# Fitting a nanobody to the helical face of a STAS/SEC14 domain

This site on a STAS/SEC14 domain-containing protein from Comamonadaceae posed a problem of mixed chemistry. Its helices presented methionine, tyrosine and alanine among amides, hydroxyls and charges of both signs, so a binder had to cover greasy patches without stranding polar groups. All structures and outcomes here were model predictions, and experiments might show different effects on binding.

Target sequence: MFSVGISRASHLLLICTGAPRFNDFMALVDLAAALSRREGWTRILVDCVSVPATFDPDELVSIGQYAGATLGGTRVAIVVPDEKRYDATRSAANSAGGRLRYFTNHLDAAHWLM

Starting nanobody (VHH): EVQLQASGGGLVQPGGSLRLSCAASGISFSFRMSSWYRQAPGKQREVVATIIRDGHTNYQDSVEGRFTISRDMAKNTVYLQMNSLKPEDTAVYFCNALDVDGSGKMYWGQGTQVTVSS

The two are predicted to dock like this:
């Protein structure tokens, strides 16, 4: 089961729990993009600290490319337990025109979004 | 299985137009992401235009207003209409598709050369 909570403050906060399949994470990207376009969010924090790392390397590259192309110049800070697992994702996202950065704690992520 | 066939490149004068086509077999463009990339000599491949699965489009700043990405579901084809072409648009253009609802795999077409020159 994969679940996403939404909170609106100075930035859009998406809190993720559970184990996503590939399509669940693609839907998360679509949700973030729809909220960004509809509500004007330019800064998004995605908290995935409780999300297990389940994607293989090819999936991680595809996630990155889709997120980067879809979210464009919107700043997206993602909090994960281990950011080194997402180097390829970050690189693919930024090459596709995105502005994504990974963090291991919420405070650093929020600070980068300021 | 999955094949993307890019075509429509050629030699054109500045200010001219070309339409690139990317026909797919083995995968449907319906509700999928597809992008056009280009690579000029000595430069890295860069994204030019993207259509995401809900139909929203994004463009590189240098081509916005001049290029239009679209898809034709009946022909299972993605297009890049390129108007007001400039010499700096000269590159090999590649299409891709991401199977966002299936395997998560990225598929690439062969490149097609676009040359804008007097």
């Amino acid at each position: 089961m994969f679940s996403v909570g939404i909170s609106r403050a100075s930035h859009l906060l998406l809190i993720c729990t559970g184990a996503p399949r590939f399509n669940d994470f693609m839907a998360l990207v679509d949700l973030a993009a729809a909220l960004s376009r509809r509500e004007g969010w330019t800064r998004i924090l995605v908290d995935c600290v409780s999300v297990p790392a389940t994607f293989d390397p090819d999936e991680l590259v595809s996630i990155g490319q889709y997120a980067g192309a879809t979210l464009g110049g919107t700043r997206v800070a993602i909090v994960v337990p281990d950011e080194k697992r997402y180097d390829a994702t970050r690189s693919a996202a930024n090459s596709a025109g995105g502005r994504l950065r990974y963090f291991t704690n919420h405070l650093d992520a929020a600070h980068w979004l300021m | 299985e999955v094949q993307l066939q890019a075509s429509g490149g050629g030699l054109v004068q500045p200010g001219g137009s070309l339409r690139l086509s990317c026909a797919a077999s083995g995968i449907s463009f319906s509700f999928r992401m597809s992008s056009w990339y280009r690579q000029a000599p000595g430069k890295q491949r860069e994204v030019v235009a993207t259509i995401i699965r809900d139909g929203h489009t994004n463009y590189q700043d240098s081509v916005e207003g001049r290029f239009t990405i679209s898809r034709d579901m009946a022909k299972n084809t993605v297009y890049l209409q390129m108007n007001s072409l400039k010499p700096e648009d000269t590159a090999v253009y590649f299409c891709n598709a991401l199977d966002v609802d299936g395997s998560g795999k990225m598929y690439w077409g062969q490149g097609t050369q676009v040359t804008v020159s007097s």

Numbering runs sequentially along each chain and follows no antibody scheme. Each round mutated the incumbent, the best nanobody so far, and was compared with it.

## The CDRs along the central helix

Round 1 combined T50K and G104I. Thr50 in CDR2 had rested against the target's Ala69, while the backbone of Gly104 in CDR3 hydrogen-bonded to the target's Ser62. The pair was predicted to diminish binding and was dropped. No reliable pose emerged, though either larger side chain could have crowded a close approach to the helix.

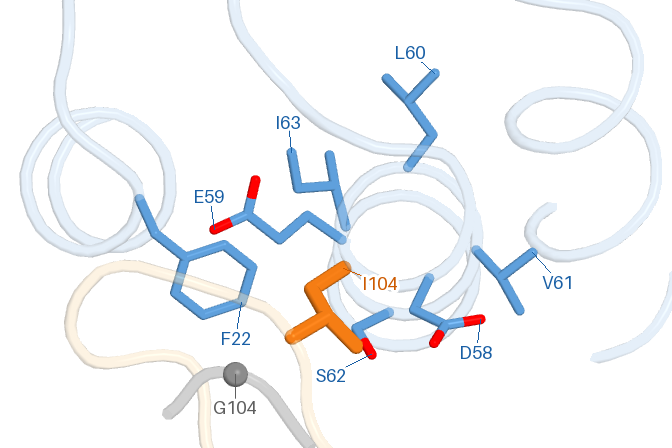
G104I laid onto the earlier pose near the target's Val61, Ser62 and Ile63, with the old side chain gray, the new one orange and target residues blue. Dashes in these pictures mark polar contacts in a single prediction; a bond that most other predictions lack is treated as absent in the text.

M33H and G104S followed in round 2, changing a CDR1 methionine that lay against the target's Tyr66 and the same glycine beside Ser62. This variant scored below the incumbent. Its placement was uncertain, so the cost of a more polar residue at 33 could not be separated from that of losing glycine.

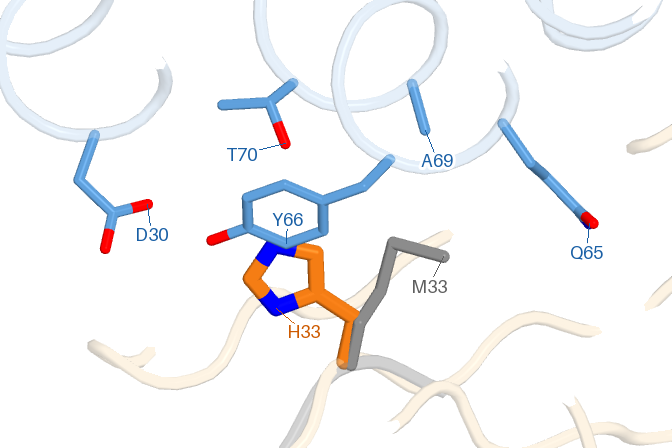
M33H laid onto the earlier pose, with the target's Gln65, Tyr66 and Ala69.

Round 3 tested M106N alone, at a CDR3 position that packed against the target's Gln65. The modelled interface improved, and Asn106 was carried forward. It hydrogen-bonded to Gln65, which also gained a hydrogen bond from the binder's Asn96 and packing from Met33. An amide, able to both donate and accept hydrogen bonds, probably suited glutamine better than methionine had.

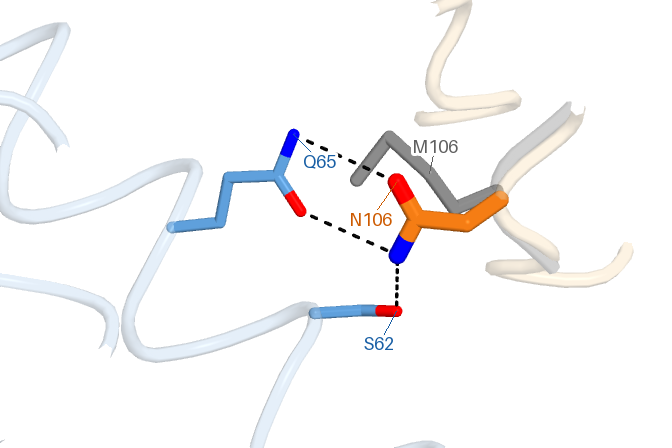
M106N with the target's Ser62 and Gln65.

## The charged patch, CDR2 and CDR3

In round 4, R53K replaced a CDR2 arginine that formed a salt bridge with the target's Asp30 and a hydrogen bond with Tyr66. The score was essentially unchanged, and arginine stayed. Lysine kept the salt bridge, although the Tyr66 bond and the packing of the binder's Ile52 on Thr70 disappeared. The positive charge seemed to matter more than its exact shape.

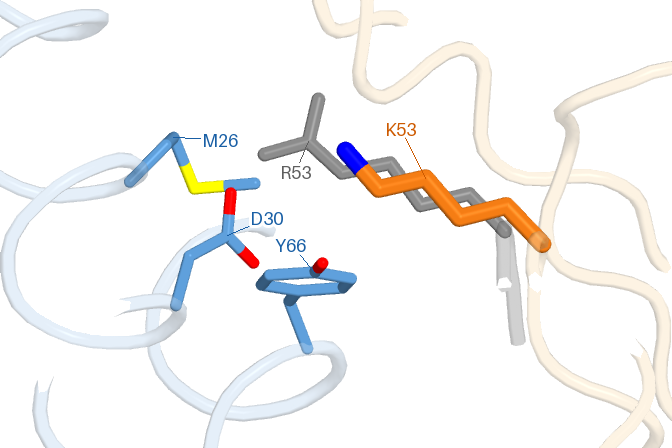
R53K with the target's Met26, Asp30 and Tyr66.

Round 5 brought D54G, N96Y, G102T and G104F together. On the target side, Asp54 had paired with Arg37, Asn96 had bonded to Gln65, Gly102 had grazed Asn23 and Gly104 had held Ser62. The variant scored far below the incumbent. With no trustworthy pose, lost polar partners and added bulk were both plausible causes.

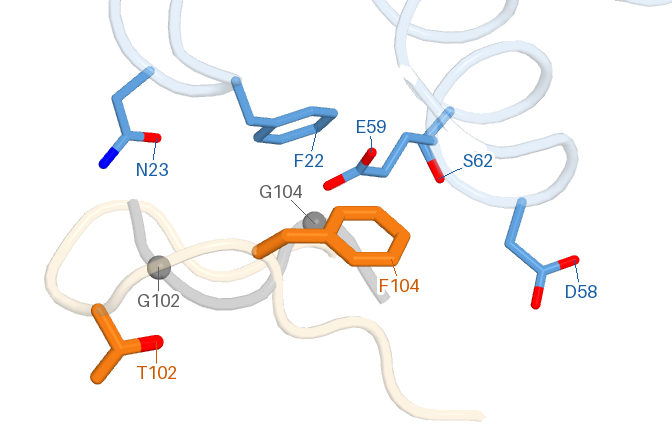
G104F and G102T, with the target's Phe22, Asn23 and Ser62.

H56R, in round 6, changed a CDR2 histidine lying against the target's Arg37. It was expected neither to help nor to hurt, and was not adopted. Arg56 still packed there despite the like charge, perhaps because arginines can stack their flat ends and offset some repulsion. The binder's Leu98 gained contact with Gln65, while Thr50 left Ala69.

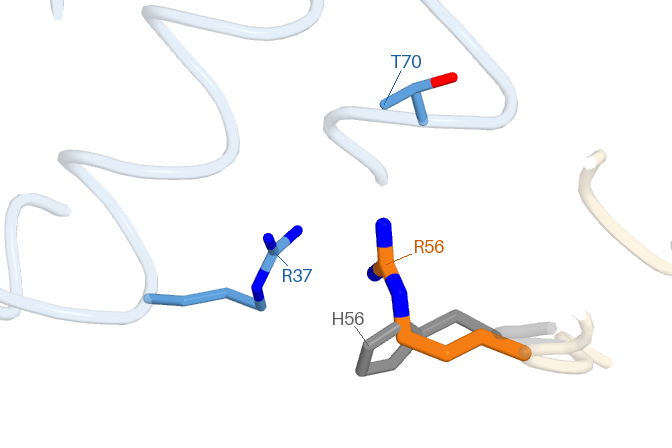
H56R with the target's Arg37 and Thr70.

Round 7 combined D54L, L98P, V100I and G102A. Asp54 had bridged to the target's Arg37, Leu98 had covered Ser62 and Tyr66, Val100 had touched Tyr66, and Gly102 had brushed Asn23. Predicted binding diminished sharply. No dependable pose was found; proline may have distorted CDR3, but no mutation could be singled out.

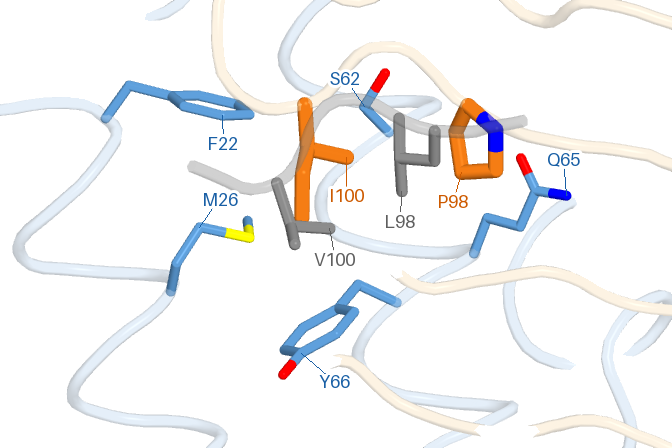
V100I and L98P, with the target's Met26, Ser62 and Tyr66.

Round 8 paired D54L with N106F, at the residues bonded to the target's Arg37 and Gln65, respectively. The modelled interface deteriorated badly. The binder could not be placed with confidence, conceivably because neither hydrophobic replacement could satisfy the polar partner left behind.

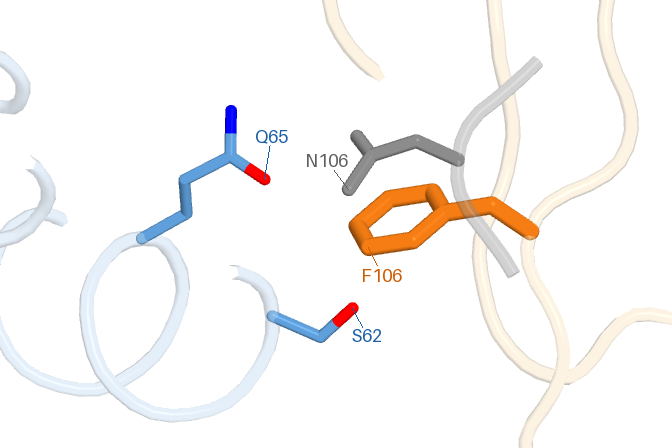
N106F with the target's Ser62 and Gln65.

I52L and H56F made up round 9, where Ile52 had packed against the target's Thr70 and His56 against Arg37. Together they were predicted to boost binding greatly, and both entered the incumbent. Phe56 lay against Arg37, plausibly a favorable meeting of aromatic ring and cation, while Leu52 only skimmed Arg37 and Thr70. Elsewhere, framework Tyr37 reached the target's Ser95, the Gly102 backbone bonded to Asn23, and Thr50 lost Ala69. The gain could not be assigned to either mutation alone.

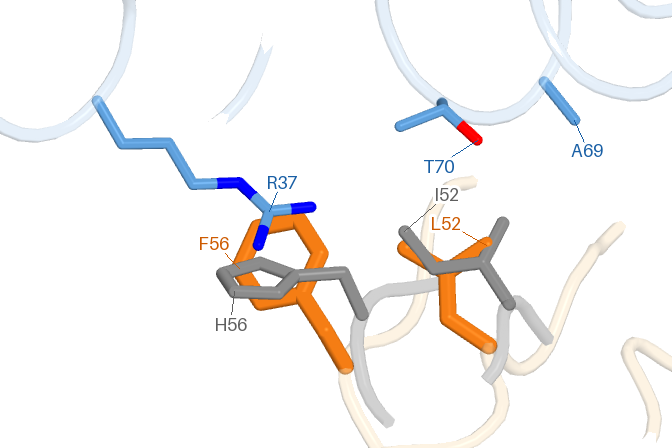
I52L and H56F with the target's Arg37, Ala69 and Thr70.

## CDR1 and CDR3 around the target's Gln65 and Asn23

Round 10 made only N96L, at a CDR3 asparagine hydrogen-bonded to the target's Gln65. It scored far below the incumbent. Leucine, similar in size but unable to hydrogen-bond, hardly reached Gln65. The binder's Tyr37 and Val47 also came off Ser95, and Arg53 lost its salt bridge to Asp30, suggesting that the amide had helped seat the whole nanobody.

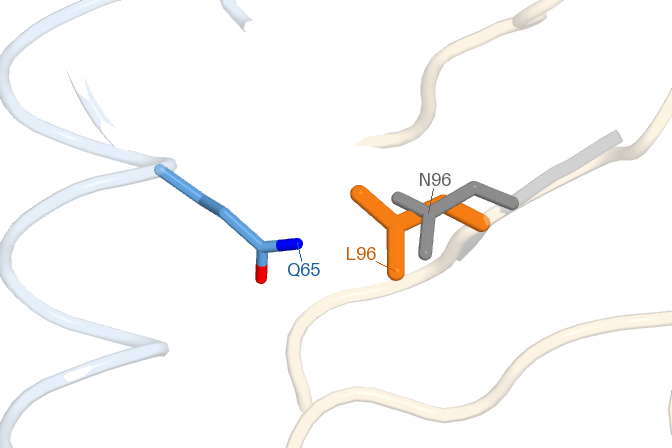
N96L with the target's Gln65.

Round 11 tried S28T and G102S. Ser28 in CDR1 had no lasting target contact, and the Gly102 backbone bonded to the target's Asn23. The changes were expected to hurt and were discarded. Thr28 remained out of contact, and Ser102 merely brushed Phe22 and Asn23. The binder's Arg32 engaged Asn23, Met26 and Tyr66, but Val100 left the latter two and Arg53 lost Asp30, apparently a poor exchange.

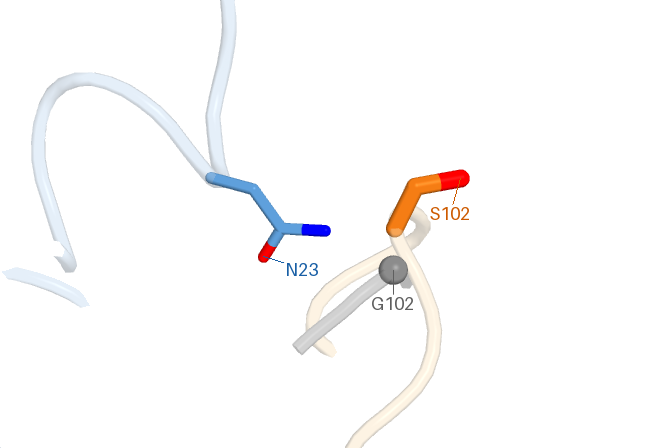
G102S with the target's Asn23.

M33W and G102H came in round 12. Met33 had spanned the target's Gln65, Tyr66 and Ala69, with Gly102 still bonded to Asn23. The modelled interface deteriorated. Trp33 kept Tyr66 and Ala69 and added a hydrogen bond to Thr70, whereas His102 scarcely met Asn23. The binder's Thr50 and Asn58 gained contacts near the indole, but the framework lost Ser95 and Leu98 lost Ser62. The bulky ring may have tilted the binder, though it was not tested alone.

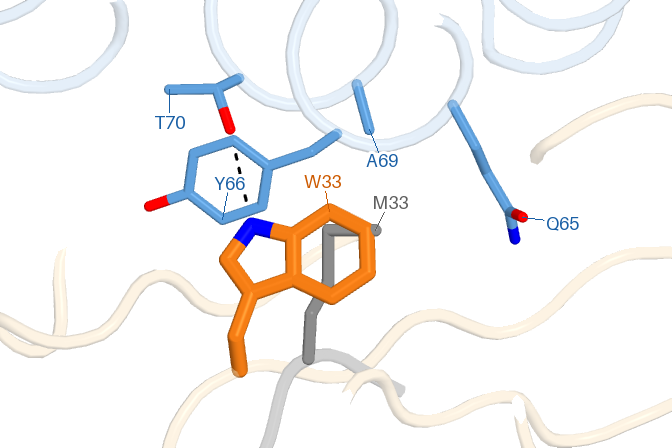
M33W with the target's Gln65, Tyr66, Ala69 and Thr70.

Round 13 combined F31G, S34M, F56R and G102S. Phe31 and Ser34 in CDR1 had no persistent target contacts, Phe56 packed against the target's Arg37, and Gly102 bonded to Asn23. The variant scored above the incumbent and replaced it. Gly31 and Met34 stayed out of contact, Arg56 packed on Arg37 despite their charges, Ser102 only grazed Phe22 and Asn23, and Asp54 lost its salt bridge. These contacts did not explain the gain; a change in how CDR1 sat was one possibility.

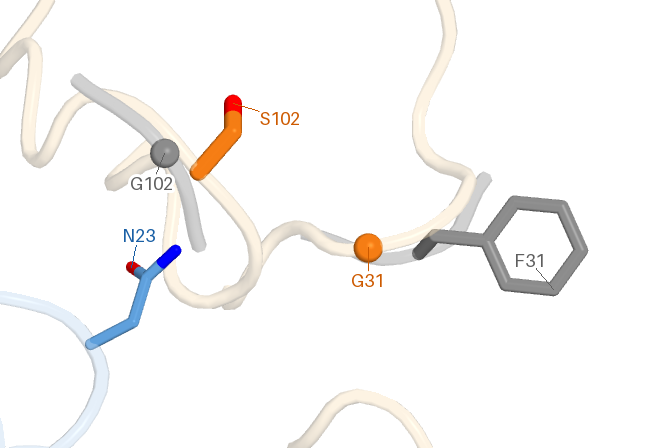
G102S and F31G, with the target's Asn23.

D101S, in round 14, altered a CDR3 residue whose backbone bonded to the target's Asn23. Predicted binding held level, so Asp101 remained. Serine made the same backbone bond, suggesting that the carboxylate contributed little.

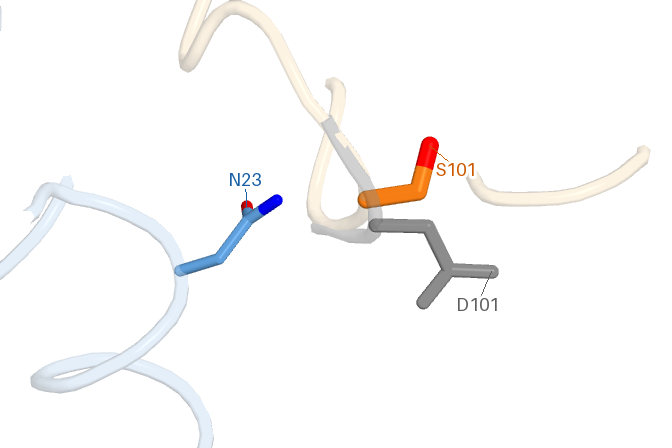
D101S with the target's Asn23.

Round 15 joined D101N to G104R, at positions whose backbones bonded to the target's Asn23 and Ser62, respectively. The pair was predicted to diminish binding. Both bonds vanished, leaving Asn101 loosely near Phe22 and Asn23, and Arg104 just reaching the target's Asp56. Since serine had been tolerated at 101, losing the glycine was the likelier cause, though unproven.

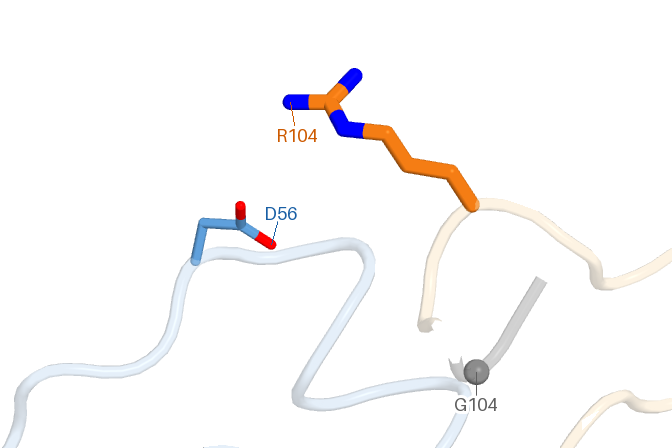
G104R beside the target's Asp56, with the old binder laid onto the new pose.

## The target's Thr70 and the CDR3 turn

Round 16 introduced L52Q, where leucine had been packing against the target's Thr70. It was expected to help, and Gln52 was kept. Glutamine hydrogen-bonded to Thr70, although the binder's Asn58 lost its bond to the Ala69 backbone. A polar partner probably suited the threonine hydroxyl better than hydrophobic contact alone.

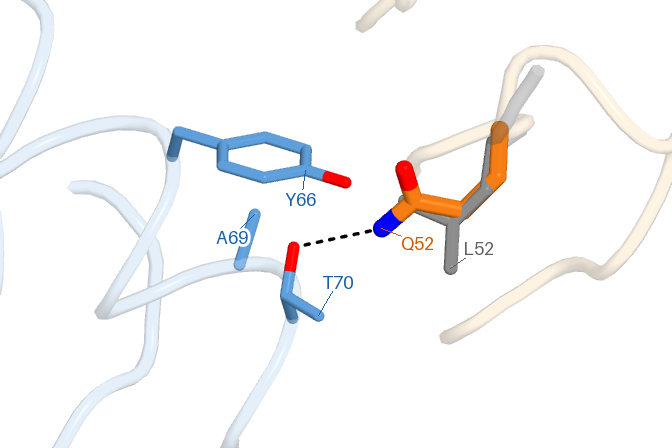
L52Q with the target's Tyr66, Ala69 and Thr70.

In round 17, S102K changed a residue in faint contact with the target's Phe22 and Asn23. The variant scored about level with the incumbent, which stood. Lysine touched the same residues just as lightly, consistent with a side chain largely exposed to solvent.

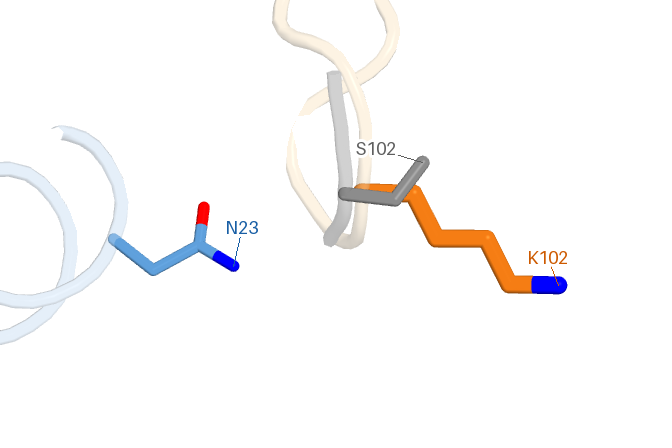
S102K with the target's Asn23.

Round 18 combined N96I, S103D, G104I and N106D. Both asparagines had bonded to the target's Gln65, Ser103 had skimmed Phe22, and Gly104 had bonded to Ser62. The modelled interface deteriorated severely, and the set was rejected. No convincing pose remained to apportion blame, although isoleucine at 96 lacked an amide, as leucine had.

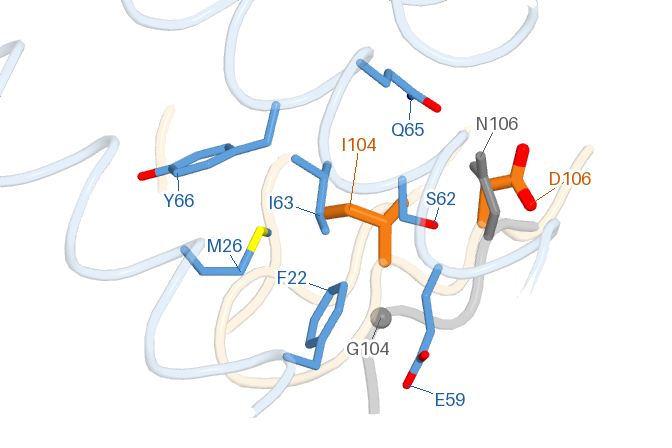
G104I and N106D laid onto the earlier pose, with the target's Ser62, Gln65 and Tyr66.

## The whole interface

The best design came from round 16 and scored far above the start, with a confidently predicted interface. It carried F31G, S34M, I52Q, H56R, G102S and M106N.

Its sequence: EVQLQASGGGLVQPGGSLRLSCAASGISFSGRMMSWYRQAPGKQREVVATIQRDGRTNYQDSVEGRFTISRDMAKNTVYLQMNSLKPEDTAVYFCNALDVDSSGKNYWGQGTQVTVSS

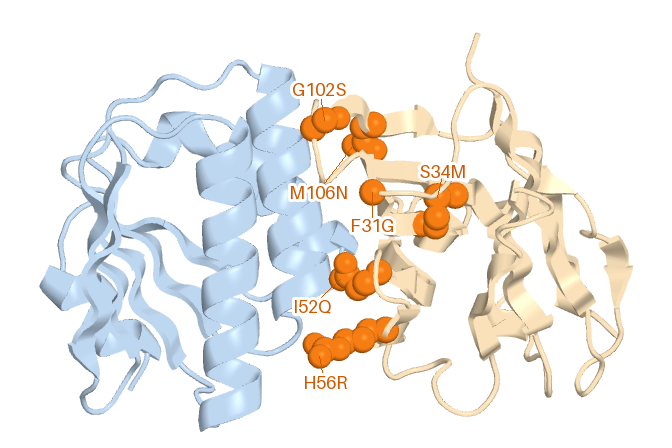
The final complex, with the target pale blue, the binder pale orange and side chains that differ from the start as orange spheres.

The predictions favored amides facing the target's polar helix residues: Asn96 and Asn106 for Gln65, and Gln52 for Thr70. Single mutations supported each choice. Beside them, the binder's Met33, Leu98 and Val100 gave nonpolar cover to Tyr66 and its surroundings, while framework Tyr37, Arg45 and Val47 met the patch at Ser95 and Ala96. The target's Asp30 was served by a cation at binder position 53, either arginine or lysine.

Position 56 accepted flat side chains against the target's Arg37, and positions 101 and 102 allowed some variation. Asp54's salt bridge proved dispensable in the model, yet every variant replacing that residue scored far lower, always alongside other mutations.

The predictions argued most directly against a hydrophobic residue at 96. They also favored caution over histidine or tryptophan at 33, and over any side chain at 104. That substitution was never isolated, but every variant carrying one fell behind, so the modelled preference was a glycine with its backbone bonded to the target's Ser62.